Interviewer: The target is the oxygen regulatory protein NreC from Bacteroidota: MNDRIRVALFDDNKDLRDMFRLLVDAQPDMVCVAVHPDLSHMMRDLDATRPDVIVMDIEMPGMNGIAGIGAIRQRHPEARILMQTVFESDEKVFAAVCAGANGYILKSAPVDEIVRAIRDVHAGGSAMTPVIARKVLERFRTVGTTGATDDHGLSDREKEVLGLLVRGHSYKMVAASLGLSVHTVDTHIRHIYRKLHVSCLAEAVGKAVKDRLV

The starting nanobody, numbered sequentially like the target, is: EVQLVESGGGLVQPGGSLTLSCAASGFTFSTNAMAWYRQAPGKKRELVAGIASDGNTYYMDSVKGRFTISRDNAKNSVYLQMNSLRAEDTAVYYCATPPPSSDSTTSYFQLLWGQGTLVTVSS

Here is the predicted structure of the unmutated complex.
């Protein structure tokens, strides 16, 4: 069978690259197709290996990982991006979410959580913790509106999904609350983004609060 | 030439203990991660434990608390102490390492493997 999740890692720490390869290649449903210490030649490497999931350190020599997300999204839109970091900076977390990362995890997370996050983002889910969602809401907490009435054509279901996201629920929690698959929730979120003319969760939440859509 | 030579396998009763050793040569051992894998009859090879060059360790769930991986950089050796052995631990155990001279660019490449040592847990 050749339907294993193809995983690549970009991280400047050799020990993390070595252990990542050992861990991922041990999983029956995964294969590590590349590990790199930096983003040099990133597009050539991604073109050659075509990973399904890219695990990327935010802080790397040369171009930072957040800057790379946009380029990856444009050329490899099917690839899922899981960001990793030692630090929990509100601005970097927010920027990664806005740039289109599919998940965000601390490097201090247990190995089992890293493996689960790879599976979750590959399956079409999003690995965004409630802590990250609250940081997004805190950035937009003082938002007034002049009584806007335009709901941008959101369906009742899309409003339910958006309302739970505004309250800080992860995509997984939204799926569980509404009795939907994570894939279905992701589909609703993509439709919400299109209808609101936004490109990331932070923008969608900000617009929802500003316009009192939910 | 990279060589990994396992030793210490054998027959042991359930609840017993065994220490596996892996002697490494042909590369700078102290800067490379090392791991133990196992393969039971009819099953896929699985990672049992890993140890990074900085000493950080990983264990599969079923062996946590029973197995301990360690390394001795002066002897270019990695060890697996196996305690409270169970019948399901019966397997060929392999020492493995990532290719040490690769900068991990871009291509599929295989782990480097030893020949394996058999551990049989049987009454």
């Amino acid at each position: 069978m050749n339907d294993r999740i193809r995983v690549a890692l970009f991280d400047d720490n050799k020990d993390l690259r070595d252990m990542f390869r050992l861990l991922v290649d041990a999983q029956p449903d995964m294969v590590c197709v590349a590990v790199h210490p930096d983003l040099s030649h990133m597009m050539r490497d991604l073109d050659a290996t075509r990973p399904d999931v890219i695990v990327m350190d935010i802080e790397m020599p040369g171009m930072n990982g957040i800057a790379g997300i946009g380029a990856i999204r444009q050329r490899h839109p099917e690839a899922r991006i899981l960001m990793q970091t030692v630090f929990e900076s509100d601005e970097k977390v927010f920027a990664a979410v806005c740039a289109g990362a599919n998940g965000y995890i601390l490097k201090s997370a247990p190995v089992d959580e890293i493996v689960r996050a790879i599976r979750d983002v590959h399956a079409g889910g999003s690995a965004m913790t409630p802590v990250i969602a609250r940081k997004v809401l805190e950035r937009f907490r003082t938002v007034g509106t002049t009584g806007a009435t335009d709901d941008h054509g959101l369906s009742d279901r899309e409003k339910e999904v958006l309302g739970l996201l505004v309250r800080g629920h992860s995509y997984k929690m939204v799926a569980a609350s509404l009795g939907l698959s994570v894939h279905t929730v992701d589909t609703h979120i993509r439709h919400i983004y299109r209808k609101l003319h936004v490109s990331c969760l932070a923008e969608a939440v900000g617009k929802a609060v500003k316009d009192r859509l939910v | 030439e990279v060589q990994l030579v396992e030793s210490g396998g054998g027959l042991v009763q359930p609840g017993g203990s065994l220490t596996l050793s892996c002697a490494a040569s042909g590369f700078t051992f102290s800067t490379n991660a090392m791991a133990w894998y196992r393969q039971a009859p009819g099953k896929k090879r699985e990672l049992v434990a890993g140890i990074a060059s900085d000493g950080n360790t990983y264990y599969m769930d079923s062996v946590k608390g029973r197995f301990t991986i360690s390394r001795d950089n002066a002897k270019n050796s990695v060890y697996l102490q196996m305690n409270s052995l169970r019948a399901e631990d019966t397997a060929v155990y392999y020492c493995a390492t990532p290719p040490p001279s690769s900068d991990s660019t871009t291509s599929y490449f295989q782990l480097l493997w030893g020949q394996g040592t058999l551990v049989t847990v049987s009454s």

Designer: Every structure and outcome here is inferred from a prediction model, not measured.

Interviewer: Can the binder swaps Ser53Tyr, Ser104Asp and Thr106Val be regarded as beneficial?

Designer: No, they are predicted to be detrimental, so the starting design remains the baseline. Binder Ser53, in CDR2, hydrogen-bonds to target Asp15 through both backbone and side chain, while the other two residues only graze the target. Tyrosine may be too bulky there, but this candidate has no reliable pose to confirm it.

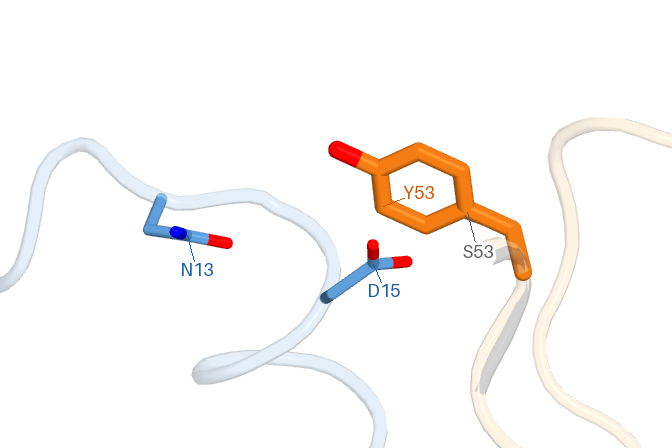
Ser53Tyr overlaid on the earlier pose, with the old side chain gray, the new one orange, and target Asn13 and Asp15 blue. Here and below, any dashes link polar atoms that lie close in one sampled model; only those that persist from model to model count as bonds in the text.

Interviewer: Does Tyr108Lys gain or lose affinity?

Designer: It gains predicted affinity and becomes the baseline. The CDR3 tyrosine rests against target Val33, whereas lysine finds no lasting partner, and binder Leu47 loses target Ala26. These contacts don't explain the gain.

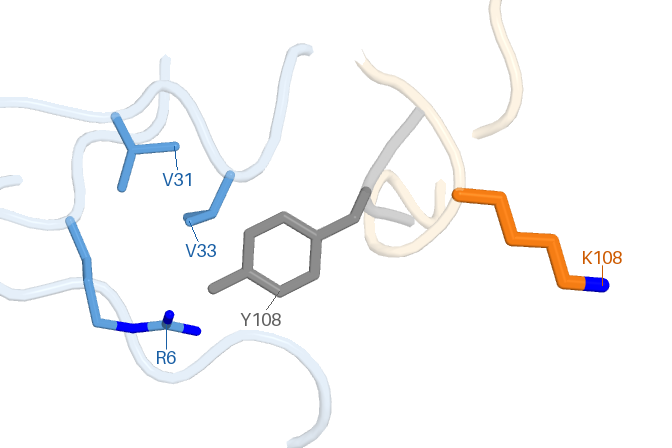
Tyr108Lys beside target Arg6, Val31 and Val33.

Interviewer: What consequence do you predict for Pro98Leu?

Designer: Probably much weaker engagement, so the baseline stays. This CDR3 proline sits against Asp18 and Leu22 on a target helix. With leucine the binder cannot be placed confidently, perhaps because the larger side chain doesn't fit these particular surroundings.

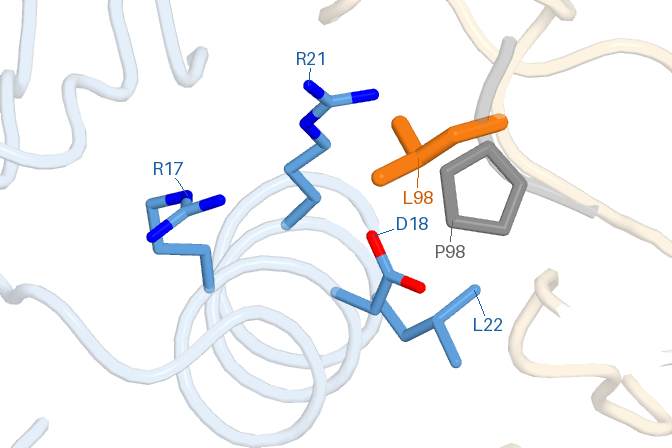
Pro98Leu overlaid on the earlier pose, near target Asp18, Arg21 and Leu22.

Interviewer: Is binding worse or better with Thr31Asp, Gly50Tyr and Phe109Ile?

Designer: Worse, by prediction, and none is kept. In the baseline, binder Thr31 has a backbone hydrogen bond to target Lys14, Gly50 skims target Met19, and Phe109 leans on target Val33. Without a trustworthy new pose, no single swap can be blamed.

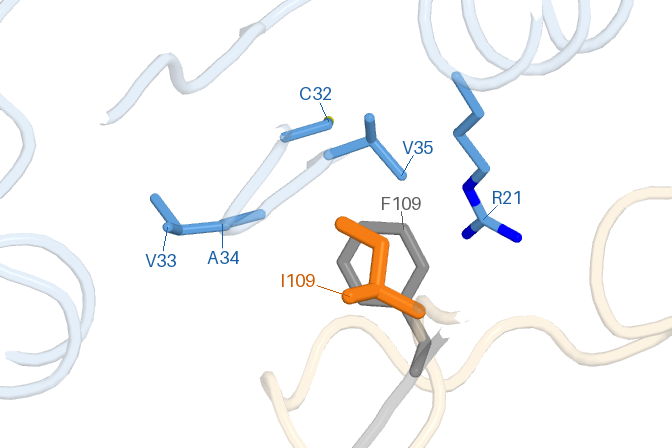
Phe109Ile with target Arg21, Val33 and Val35.

Interviewer: Do Tyr58Phe and Gln110Glu improve complementarity?

Designer: Yes, modelled binding improves, and both carry forward. In CDR2, Phe58 keeps tyrosine's contact with target Val111 and adds target Met19, so shedding the hydroxyl may suit this hydrophobic patch. Binder position 110 has no stable contact either way. The pose also shifts, bringing framework Leu47 and Met60 onto target Ala26, and neither swap can take sole credit.

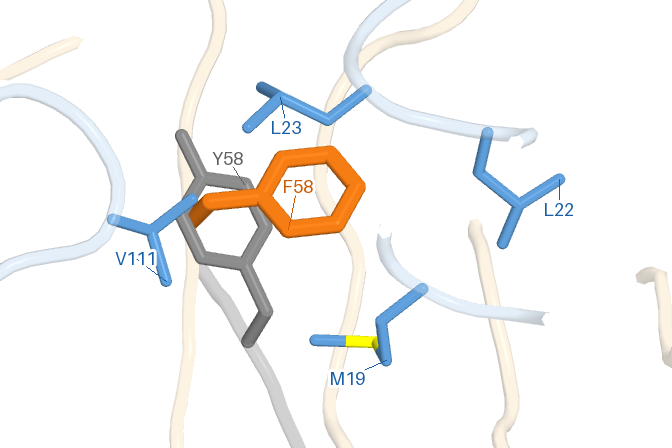
Tyr58Phe among target Met19, Leu22, Leu23 and Val111.

Interviewer: Do Ala52Leu, Pro98Leu and Phe109Ala disrupt association?

Designer: No, association is predicted to be promoted, and this candidate becomes the baseline. In a shifted pose, binder Leu52 covers target Asp15 as well as Met19. Binder Leu98 spans target Asp18, Arg21 and Leu22, where proline meets only Asp18. Binder Phe109 lies against that same Arg21 and Leu22, while Ala109 hardly reaches Arg21. Since Pro98Leu alone fares badly on an earlier baseline, shrinking residue 109 may make room for it, though other swaps could contribute.

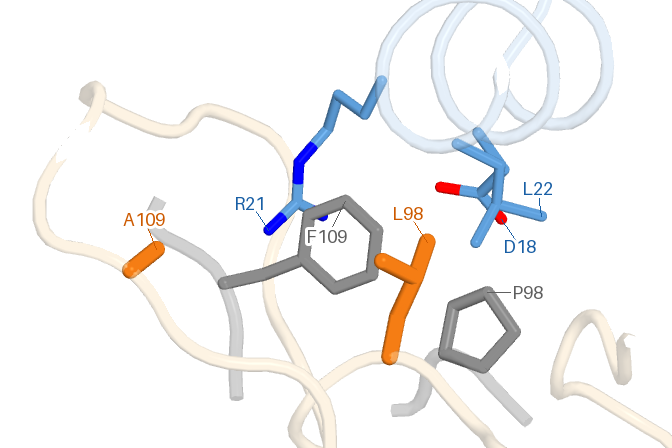
Pro98Leu and Phe109Ala facing target Asp18, Arg21 and Leu22.

Interviewer: Are Leu52Asn and Tyr59His beneficial?

Designer: No, they are computed to be strongly detrimental, and both are dropped. Polar asparagine plausibly forfeits leucine's hydrophobic fit against target Met19. Binder Tyr59 only brushes target Val111 and Asp112, but no dependable pose emerges, and its swap may matter too.

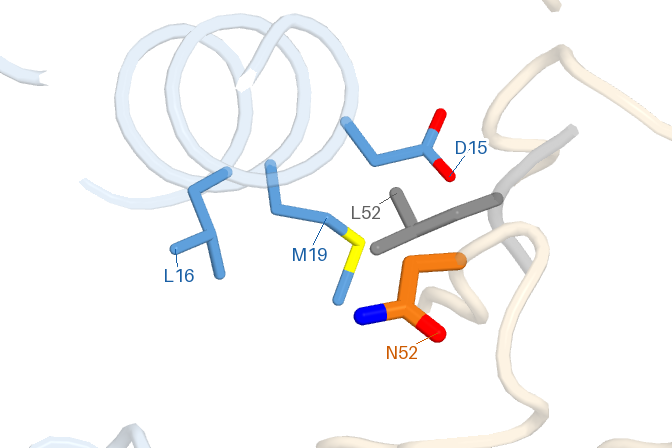
Leu52Asn near target Asp15, Leu16 and Met19.

Interviewer: Does Lys108Pro gain or lose affinity?

Designer: Neither; predicted affinity is about conserved, and lysine stays. Proline adds a contact with target Val31, and binder Ala109 gains a backbone hydrogen bond to target Asp25, while binder Ala35 loses target Leu22. Lysine's charge therefore seems unnecessary here.

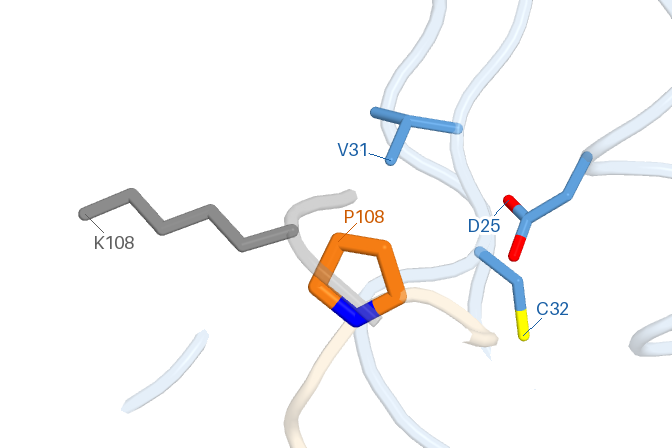
Lys108Pro near target Asp25, Val31 and Cys32, with the old binder overlaid on the new pose.

Interviewer: What do you expect from Ser53Thr, Leu98Thr and Thr106Ser?

Designer: Probably weaker engagement, leaving the baseline as it is. Binder Thr53 preserves the hydrogen bonds to target Asp15, and Ser106 gains a backbone hydrogen bond to target Arg21. However, binder Thr98 loses leucine's packing against that arginine, and Phe58 loses target Leu22. The lost packing may outweigh the added bond.

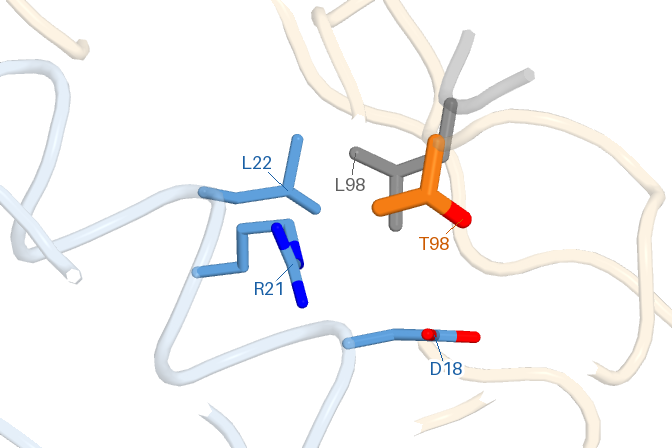
Leu98Thr opposite target Asp18, Arg21 and Leu22.

Interviewer: Is binding worse or better with Asp54Ser, Ser102Asp and Ser104Gly?

Designer: Neither; predicted binding is essentially unchanged, so the baseline holds. Binder Ser54 replaces a like-charge encounter with target Asp15 by hydrogen bonds. Binder Asp102 forms a salt bridge with target Arg21 but approaches the target's acidic Asp18, and Gly104 makes a backbone hydrogen bond to target Arg17. The pose shifts and sheds some packing on target Leu22 and Leu23, possibly cancelling the gains.

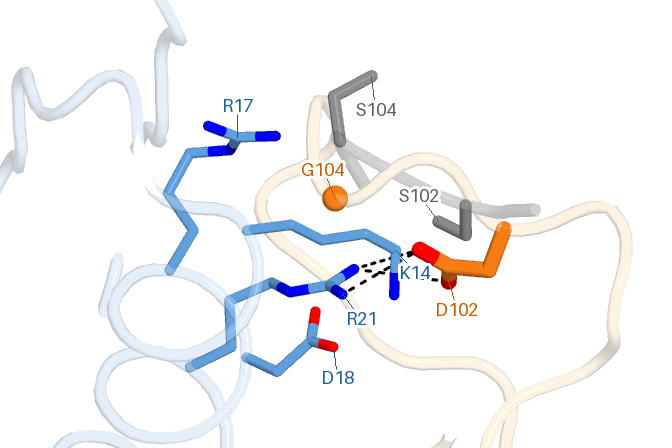
Ser104Gly and Ser102Asp near target Lys14, Arg17, Asp18 and Arg21, with the old binder overlaid on the new pose.

Interviewer: Does Ser104Gly alone improve complementarity?

Designer: No, computed binding worsens, and serine stays. Either residue touches the target only lightly. With glycine, binder Met60 gains target Ala26, but binder Ala35 loses target Leu22, and binder Leu47 and Met60 lose target Leu23. A more flexible CDR3 may unsettle that hydrophobic packing.

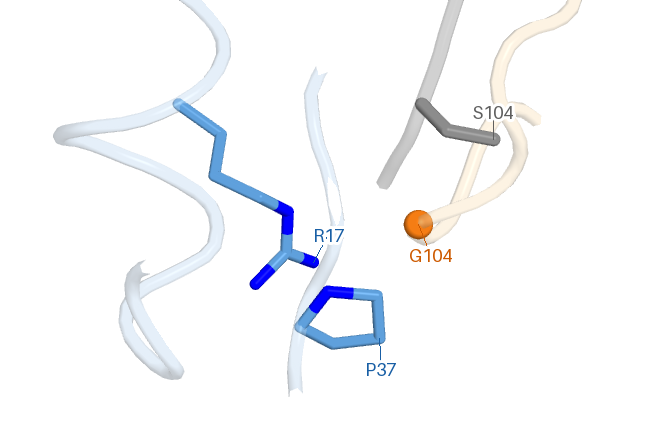
Ser104Gly near target Arg17 and Pro37, with the old binder overlaid on the new pose.

Interviewer: Do Thr31Asp and Pro99Asp disrupt association?

Designer: Yes, association is disrupted in the prediction, so neither is kept. Binder Asp31 retains the backbone bond to target Lys14, while Asp99 loses proline's faint contact with target Arg21. Binder Lys64 gains a salt bridge to target Asp112, yet packing on target Leu22 and Leu23 thins again, which may matter more.

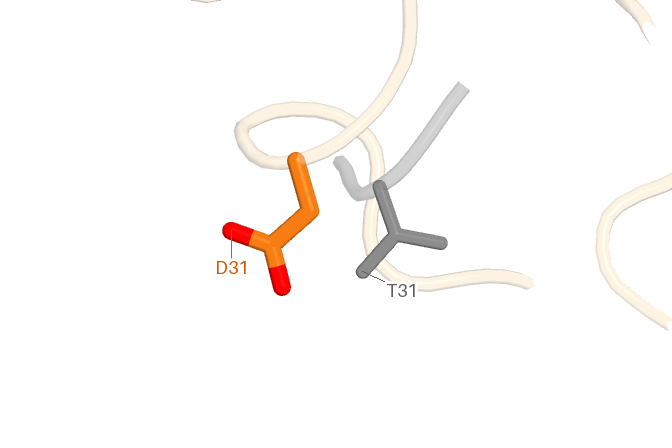
Thr31Asp, with no target residue close enough to draw.

Interviewer: Can Thr105Ile be regarded as beneficial?

Designer: No, it is predicted to be inconsequential, and threonine remains. Isoleucine turns glancing CDR3 contacts into packing against target Arg21 and Val35, plus a backbone-to-backbone hydrogen bond with that valine. The contacts don't explain why this brings no benefit.

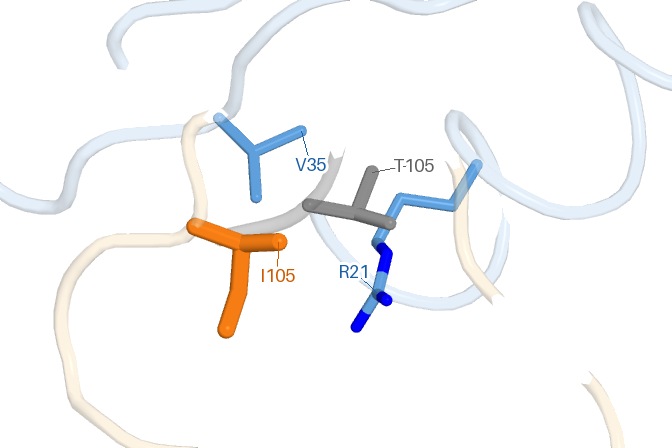
Thr105Ile near target Arg21 and Val35, with the old binder overlaid on the new pose.

Interviewer: Does the candidate with Ser53Ala, Ser102Asp and Asp103Tyr gain or lose affinity?

Designer: It loses a great deal of predicted affinity and is set aside. Binder Ala53, lacking a hydroxyl, makes neither of serine's bonds to target Asp15 as the pose shifts. Binder Tyr103 loses aspartate's backbone bond to target Arg17, and binder position 102 stays unengaged. Losing those polar anchors is a likely cause.

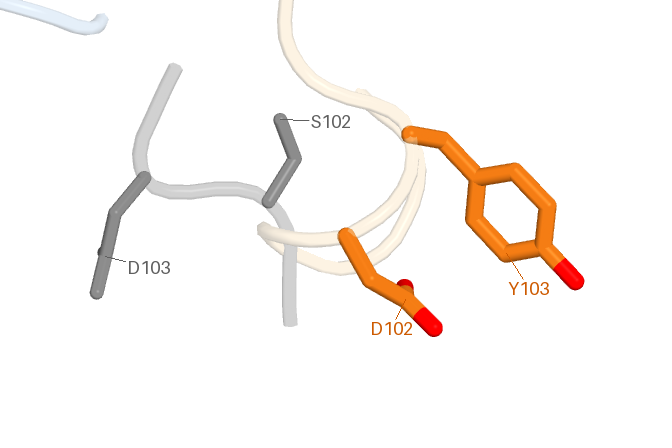
Asp103Tyr and Ser102Asp, with the old binder overlaid on the new pose and no target residue close enough to draw.

Interviewer: What consequence do you predict for Ser53Asp, Phe58Asp and Pro99Glu?

Designer: Probably far weaker engagement, so the baseline stands. There is no credible pose, but binder Asp53 would face the like charge of target Asp15, and binder Asp58 would put a charge where phenylalanine nestles against target Met19, Leu22 and Val111. Binder Pro99 scarcely meets target Arg21, so glutamate's part is unclear.

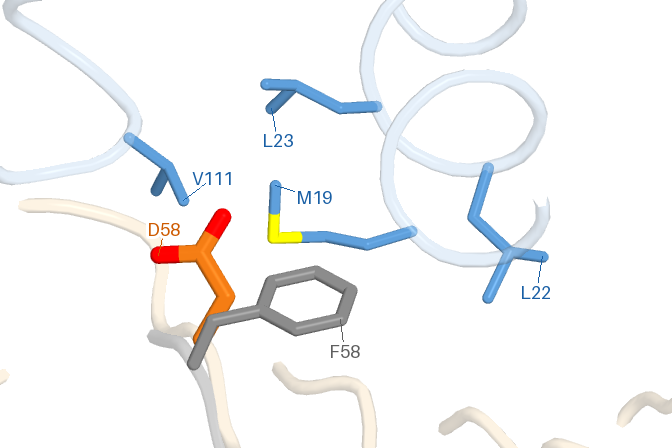
Phe58Asp overlaid on the earlier pose, near target Met19, Leu22, Leu23 and Val111.

Interviewer: Which design is best overall?

Designer: The one carrying Ala52Leu, Tyr58Phe, Pro98Leu, Tyr108Lys, Phe109Ala and Gln110Glu. It is predicted to bind far better than the start, with moderate confidence in its interface. Its sequence is: EVQLVESGGGLVQPGGSLTLSCAASGFTFSTNAMAWYRQAPGKKRELVAGILSDGNTFYMDSVKGRFTISRDNAKNSVYLQMNSLRAEDTAVYYCATLPPSSDSTTSKAELLWGQGTLVTVSS

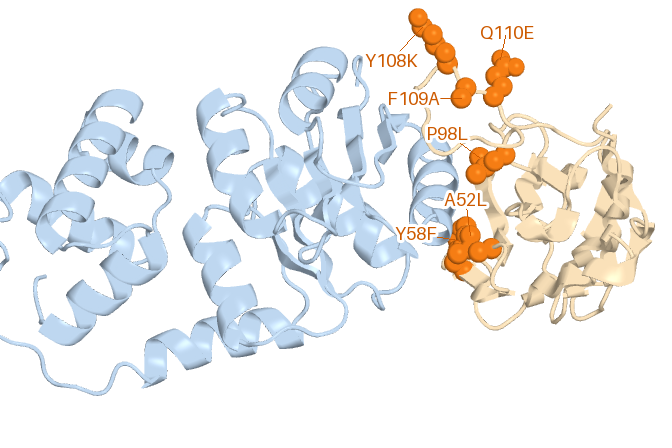
The final complex, with the target pale blue, the binder pale orange and side chains that differ from the start as orange spheres.

Interviewer: What does this target want from a binder?

Designer: The predictions favor hydrophobic cover for the target's helical Met19, Leu22, Leu23 and Ala26, supplied by binder Leu52 and Phe58 alongside Ala35, Leu47 and Met60. They favor binder Leu98 across target Asp18, Arg21 and Leu22 when Leu52 and a small Ala109 accompany it. On the polar side, they favor a small hydroxyl side chain at binder position 53 for target Asp15, and backbone hydrogen bonds from binder Thr31 and Asp103 to target Lys14 and Arg17.

Judging from combined swaps, they disfavor polar or charged replacements at binder positions 52 and 58, and bulky, acidic or hydroxyl-free ones at 53. Extra CDR3 contacts or salt bridges bring no dependable predicted gain, especially when packing on target Leu22 and Leu23 is lost.